User: What is the target, and where does the binder sit on it?

Expert: It is a CoA-binding domain-containing protein from Alphaproteobacteria, possibly just one domain of it. The site combines helices and loops, with aromatic and charged side chains. All structures and binding outcomes here come from prediction, not measurement.

User: The target sequence is: MNSYLTKYSGSKITKILLDTKNIALIEASHDEIKPSNRVMKYLLEHGYKVFPVNSREPHGIIHGMKVFSSLEEIPTKIDMVNIFQKNDMAGLTIQQAIKLKIKYIWTQLDIFNFEEAKKAEKLNHIVIMNRCTKIEHEKLIKK

The starting design, a 72-residue minibinder, is: GEKFTKEEMEEVLIIAMKNPAFLEYLKKNEKKFEKYKKELEELVKEVDPEEAKELREMMEKVVKKVEELKSQ

The predicted pose of the binder on its target:
Amino acid sequence: MNSYLTKYSGSKITKILLDTKNIALIEASHDEIKPSNRVMKYLLEHGYKVFPVNSREPHGIIHGMKVFSSLEEIPTKIDMVNIFQKNDMAGLTIQQAIKLKIKYIWTQLDIFNFEEAKKAEKLNHIVIMNRCTKIEHEKLIKK
Amino acid sequence: GEKFTKEEMEEVLIIAMKNPAFLEYLKKNEKKFEKYKKELEELVKEVDPEEAKELREMMEKVVKKVEELKSQ
């Protein structure tokens, strides 16, 4: 992907957001101030099924959704992994997304793992880095 | 894994120069930063001299920025 680091066309992002139904959100938070919480709420309100994952607090409910301890535990086909983890942990999650054959790999703002993104793209995954799913959806879909 | 192309290394270096969070990550993760430096030195052996010079100049700017953060 020759523009995966700095620019994505609006049509590419739109296509990804319209093709996505089931999102695994990594790592979800009960704290309503945290971006992962706010983004999860937004996506649920706009027609996505969001499966929150938190390896450190793998219990409870966030916005009505059961929290899973890992990506592998989600019993539903996942179209996108939406990653709020910092760079090194995001890399481990990208590796898991590759293993689980998840089509879309999306890291939120300020999260980069160039090595794992390159590996995923070579294996025909579609990678977005350093973008917010809520911000892009507001801009390109909701209007 | 597969080595970065010239274009991919340039994008990494541009992000390091423009994005404070990624620059801070490189400052804190010396092994990762050394790996990029080593991979750049291998890459420059495979590109023409002008491309090698450009890549080295970009890396020198990133090194300087990381050093400036360490001295704050």
């Amino acid at each position: 992907m020759n523009s995966y680091l700095t620019k994505y066309s609006g049509s590419k992002i739109t296509k990804i957001l319209l093709d996505t139904k089931n999102i695994a959100l990594i790592e979800a938070s009960h704290d309503e101030i945290k971006p992962s919480n706010r983004v999860m709420k937004y996506l649920l309100e706009h027609g996505y099924k969001v499966f929150p994952v938190n390896s450190r607090e793998p219990h409870g409910i966030i916005h009505g959704m059961k929290v899973f301890s890992s990506l592998e535990e989600i019993p539903t086909k996942i179209d996108m992994v939406n990653i709020f983890q910092k760079n090194d942990m995001a890399g481990l999650t990208i590796q898991q997304a590759i293993k689980l054959k998840i089509k879309y790999i999306w890291t939120q703002l300020d999260i980069f793992n160039f090595e794992e993104a390159k590996k995923a793209e070579k294996l025909n995954h579609i990678v977005i880095m350093n973008r917010c799913t809520k911000i892009e959806h507001e801009k390109l879909i909701k209007k | 894994g597969e080595k970065f192309t010239k274009e991919e290394m340039e994008e990494v270096l541009i992000i390091a120069m423009k994005n404070p969070a990624f620059l801070e990550y490189l400052k804190k993760n010396e092994k990762k930063f050394e790996k990029y430096k080593k991979e750049l030195e291998e890459l420059v052996k495979e590109v023409d001299p002008e491309e090698a010079k450009e890549l080295r100049e970009m890396m020198e700017k990133v090194v300087k920025k990381v050093e400036e953060l360490k001295s704050q």

How do they meet?

Expert: The binder's Phe4, Val12, Ile15 and Phe22 lie against the target's Phe114, the last two also reaching Phe112. Polar contacts involve the target's Asp88, Asp110, Glu115, Lys118 and Lys122. Each candidate modifies the best design so far and is compared with it.

User: What does Y25E + K32E do?

Expert: Predicted binding is much weaker. The binder's Tyr25 hydrogen-bonds to the target's Asp88, and its Lys32 pairs with Glu115. Glu25 instead puts like charges together at Asp88, while Glu32 turns to the target's Lys118 in an altered pose. This acidic patch probably disfavors added negative charge.

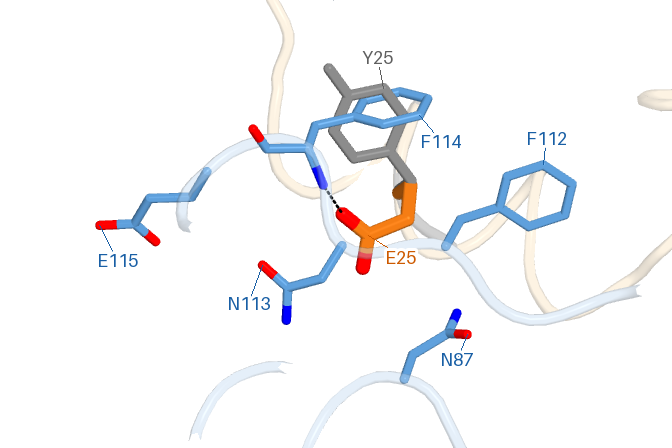
Y25E near the target's Asn87, Phe112 and Phe114, with the old binder laid onto the new pose (old side chain gray, new orange, target residues blue). Here and below, any dashes link polar atoms that lie close in one sampled model; some don't hold up in repeat predictions, and the text doesn't count them.

User: And K3P + V12I?

Expert: This candidate outperforms the start in silico and becomes the best design so far. Lys3 only grazes the target's Lys118, whereas Pro3 hydrogen-bonds to it through the backbone. Ile12, like valine, rests on the target's Phe114, but has an extra carbon. A stiffer loop or fuller packing could explain the gain.

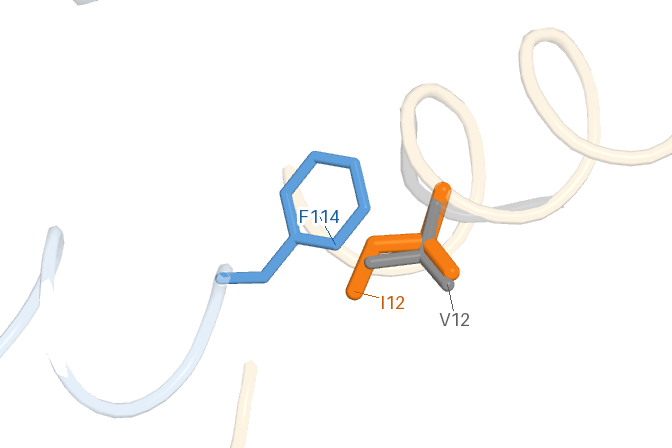
V12I beside the target's Phe114.

User: What about E8V + E11R?

Expert: They are expected to hurt badly. Val8 gives up Glu8's packing and salt bridge with the target's Lys118. Arg11 keeps contact with the target's Leu5 but brings positive charge near Lys7. Removing acids beside these lysines plausibly costs more than small gains elsewhere repay.

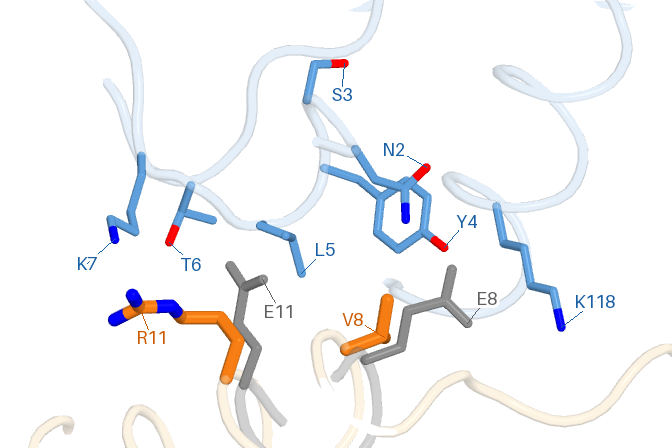
E8V and E11R with the target's Leu5, Lys7 and Lys118.

User: How does I14Y + A21N fare?

Expert: It underperforms in silico. Neither residue at binder position 14 holds a stable contact. Asn21 keeps alanine's packing on the target's Asp110 and adds a hydrogen bond, but Pro3's bond to the target's Lys118 disappears. These contacts do not clearly explain the decline.

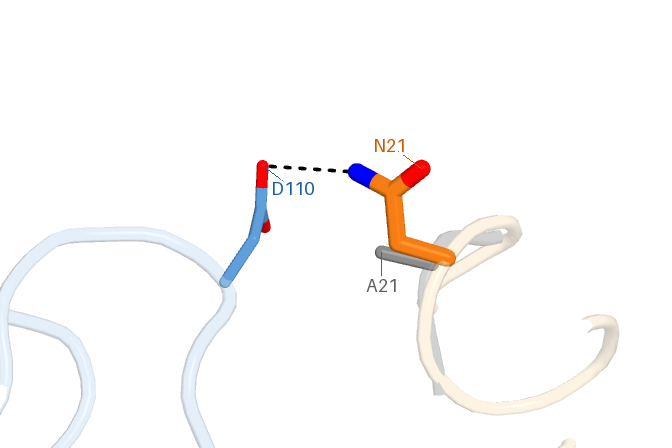
A21N beside the target's Asp110.

User: What happens with N19Q + K32R?

Expert: Predicted binding drops sharply. Gln19 still touches the target's Phe112 but loses Asn19's hydrogen bond to Asp110, perhaps because the longer side chain misplaces the amide. Arg32 keeps the salt bridge to the target's Glu115 and adds one to Asp88, without rescuing the candidate.

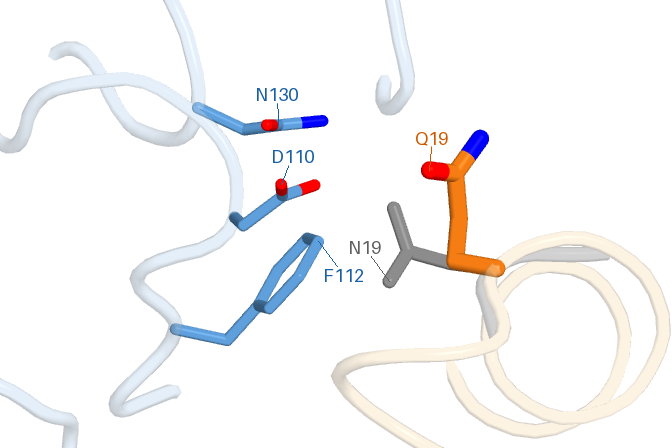
N19Q with the target's Asp110, Phe112 and Asn130.

User: And F22W + Y36F?

Expert: The pair underperforms by a wide margin in silico. Trp22 meets the target's Phe112 and Phe114 as phenylalanine does, though with more bulk. Phe36 lacks the hydroxyl that bonds Tyr36 to the target's Glu115, and loses the packing too. That is the visible loss, but crowding by tryptophan may contribute.

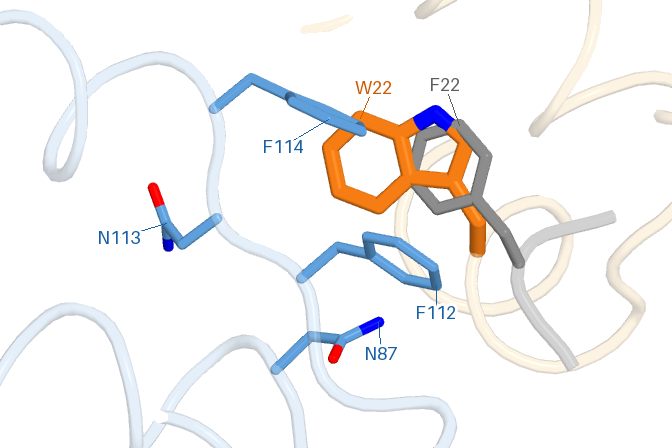
F22W against the target's Phe112 and Phe114.

User: What comes of P3V + I12A?

Expert: Expected binding is far weaker, and the model cannot place the binder reliably. The substitutions remove the proline whose backbone bonds to the target's Lys118 and shrink the side chain covering Phe114. A looser loop and a packing gap are plausible causes.

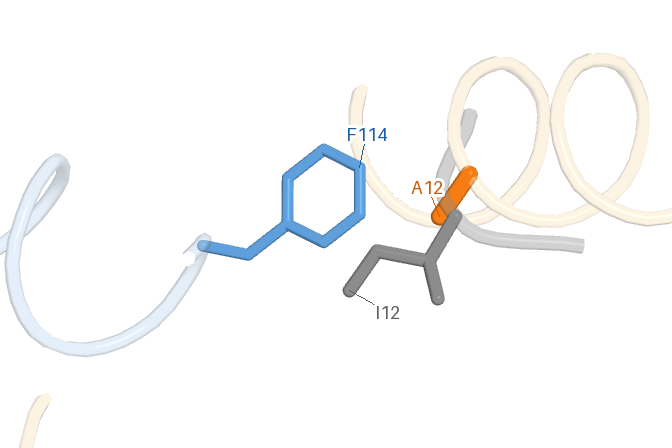
I12A with the target's Phe114.

User: How about F4Y + N19Q?

Expert: This is expected to hurt greatly. The binder's new Tyr4 retains contact with the target's Phe114 and Lys118, and trades packing on Glu115 for a backbone hydrogen bond. The binder's Lys32 and Tyr36 lose their bonds to Glu115, which pairs with Lys35 instead. Gln19 again misses the target's Asp110, so tyrosine cannot be judged alone.

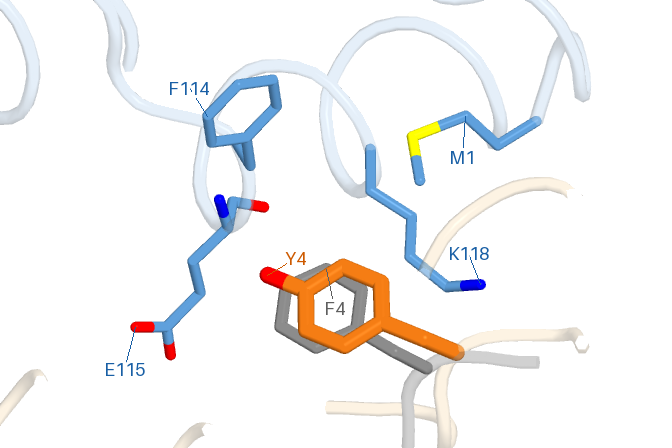
F4Y among the target's Phe114, Glu115 and Lys118.

User: What does F4L + I15E give?

Expert: Much weaker predicted binding, with no dependable placement. Leucine removes the ring lying against the target's Phe114, Glu115 and Lys118. Glutamate replaces an isoleucine nestled among the target's Leu5, Phe112 and Phe114, where burying a charge would probably be costly.

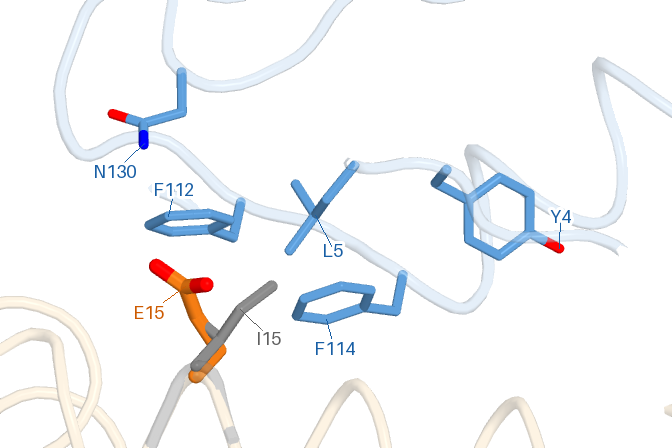
I15E near the target's Leu5, Phe112 and Phe114.

User: And E11F + Y25I?

Expert: In silico it underperforms heavily. Phe11 exchanges glutamate's contact with the target's Leu5 for Tyr4, Lys7 and Phe114. Ile25 keeps the target's Asn87 but loses Asp88, having no hydroxyl to offer. The binder's Pro3 also loses its hydrogen bond, and Ile15 leaves the target's Leu5. The new packing apparently cannot compensate.

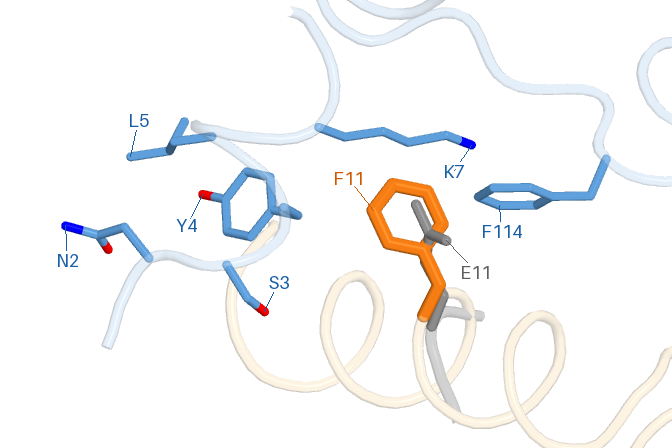
E11F with the target's Tyr4, Leu5, Lys7 and Phe114.

User: What about F4Q + N19I?

Expert: Predicted binding falls steeply, and the binder's position becomes uncertain. Glutamine puts a polar group where a ring meets the target's Phe114, while isoleucine cannot make asparagine's side-chain hydrogen bond to the target's Asp110. Either mismatch could be responsible.

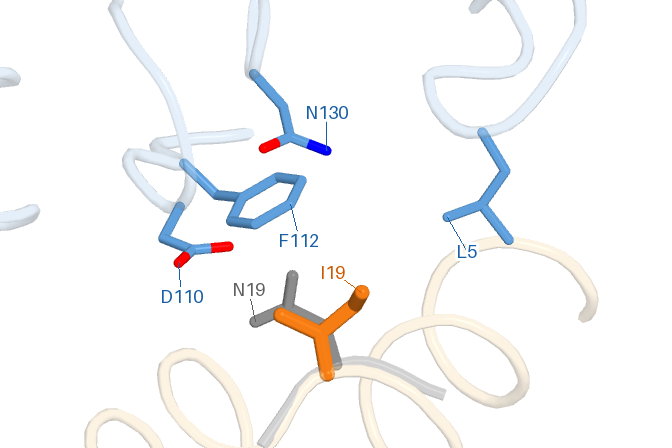
N19I near the target's Asp110 and Phe112.

User: How does A21I + Y36F compare?

Expert: It is expected to hurt substantially. Ile21 touches the target's Asp110 as alanine does, while Phe36 again loses Glu115. The binder's Lys35 takes over Lys32's salt bridge, Pro3 loses its hydrogen bond, and Asn19 leaves the target's Phe112. Two poor results with Phe36 suggest the hydroxyl matters, though neither isolates it.

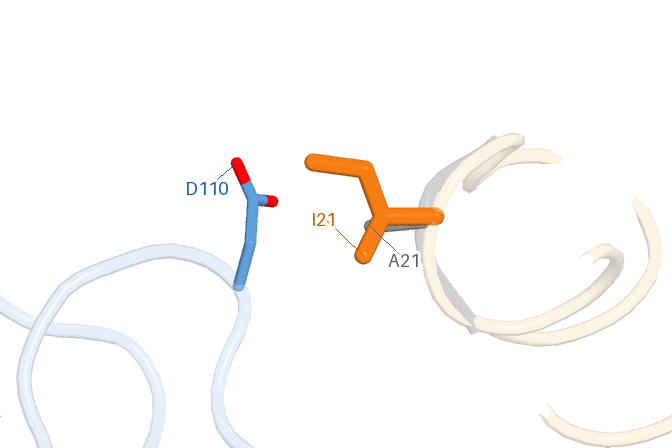
A21I beside the target's Asp110.

User: What happens with I15V + K35M?

Expert: Predicted binding is stronger, making this the best design so far, with Pro3 and Ile12 retained. Val15 is smaller than isoleucine but still hydrophobic, and keeps the target's Leu5, Phe112 and Phe114. Met35 lies against the target's Glu115, where Lys35 has no lasting contact. A better fit at either position could be the reason.

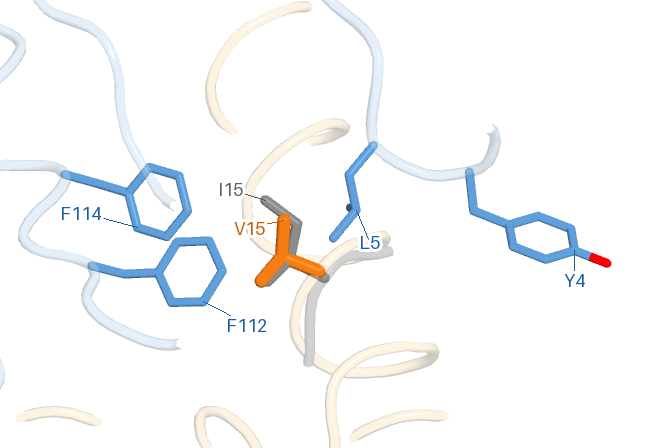
I15V among the target's Leu5, Phe112 and Phe114.

User: And Y25A + K32R?

Expert: This candidate underperforms in silico. Ala25 merely brushes the target's Asn87 and loses tyrosine's bond to Asp88, which the binder's Asn29 now touches. Arg32 keeps the salt bridge to the target's Glu115 and adds packing, while Tyr36 loses its packing there. The missing tyrosine ring and hydroxyl are a plausible cause.

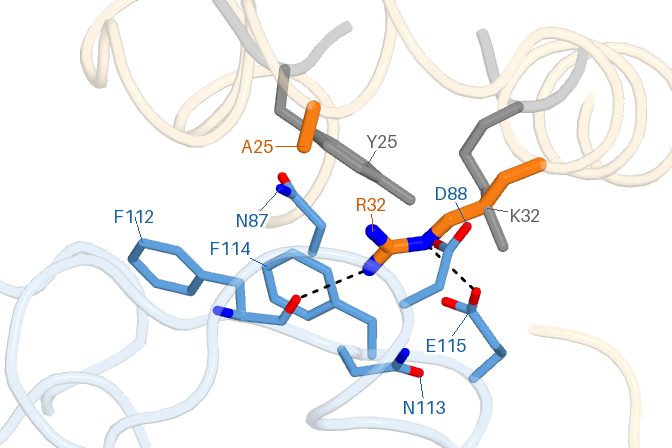
Y25A and K32R with the target's Asn87, Asp88 and Glu115.

User: What does Y25K + N29Y do?

Expert: Expected binding is far weaker, with no trustworthy pose. Lysine might seem to suit the target's Asp88, but it lacks Tyr25's flat ring for packing there and on Asn87. Tyr29 adds bulk where asparagine only skims Asp88. Their separate effects are unknown.

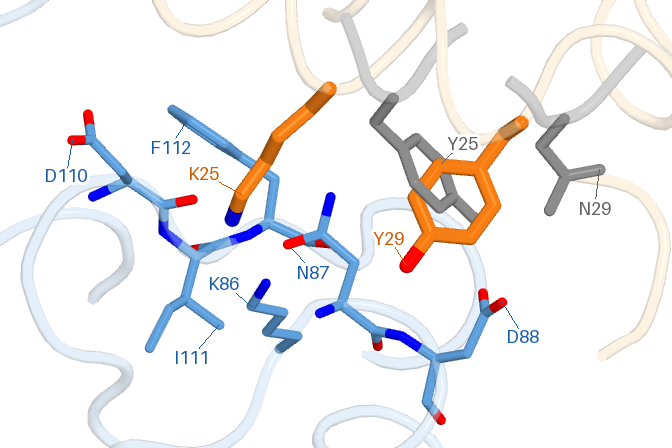
Y25K and N29Y near the target's Asn87 and Asp88, with the variant laid onto the earlier design's pose.

User: How about E11A + F22M?

Expert: Predicted binding is weaker. Glu11 only lightly touches the target's Lys7, and Ala11 similarly grazes Tyr4 and Leu5. Met22 keeps the target's Phe112 and Phe114, so the contacts explain little. A flexible chain may suit those rings less well than phenylalanine does.

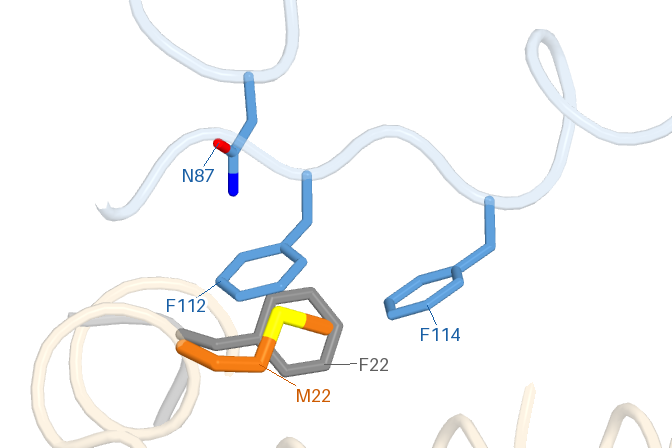
F22M against the target's Phe112 and Phe114.

User: Which design is best overall?

Expert: The one carrying K3P + V12I + I15V + K35M, which far outperforms the start in silico and has a confidently modelled interface.

Its sequence is: GEPFTKEEMEEILIVAMKNPAFLEYLKKNEKKFEMYKKELEELVKEVDPEEAKELREMMEKVVKKVEELKSQ

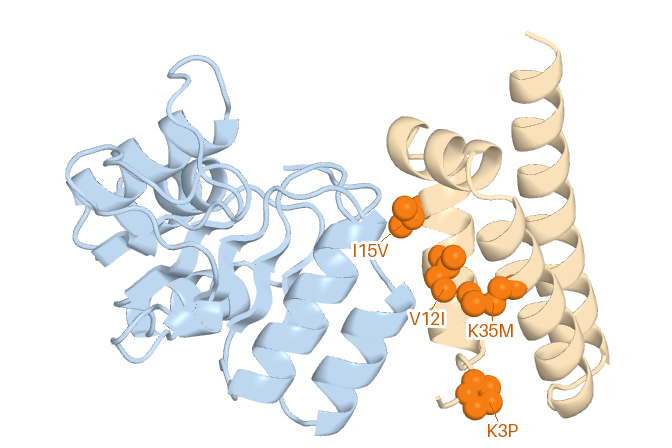
The whole final complex, with the target pale blue, the binder pale orange and side chains that differ from the start as orange spheres.

User: What does this target want from a binder?

Expert: The predictions favor hydrophobic cover for the target's Phe112 and Phe114: phenylalanine at binder positions 4 and 22, with branched aliphatic side chains at 12 and 15, best as isoleucine and valine.

Around that core, they favor well-placed polar partners. The binder's Glu2 and Glu8 pair with the target's Lys122 and Lys118, and Pro3's backbone also bonds to Lys118. The binder's Asn19 bonds to the target's Asp110, with small Ala21 alongside, and its Tyr25 bonds to Asp88. The binder's Lys32, Met35 and Tyr36 gather around the target's Glu115.

Since substitutions come in pairs, individual preferences remain inferences. The predictions argue against putting charge in the hydrophobic core, placing like charges near the target's Asp88 or Lys7, and replacing the binder's Asn19, Tyr25 or Tyr36. They also discourage giving up an established hydrogen bond or salt bridge for new contacts elsewhere.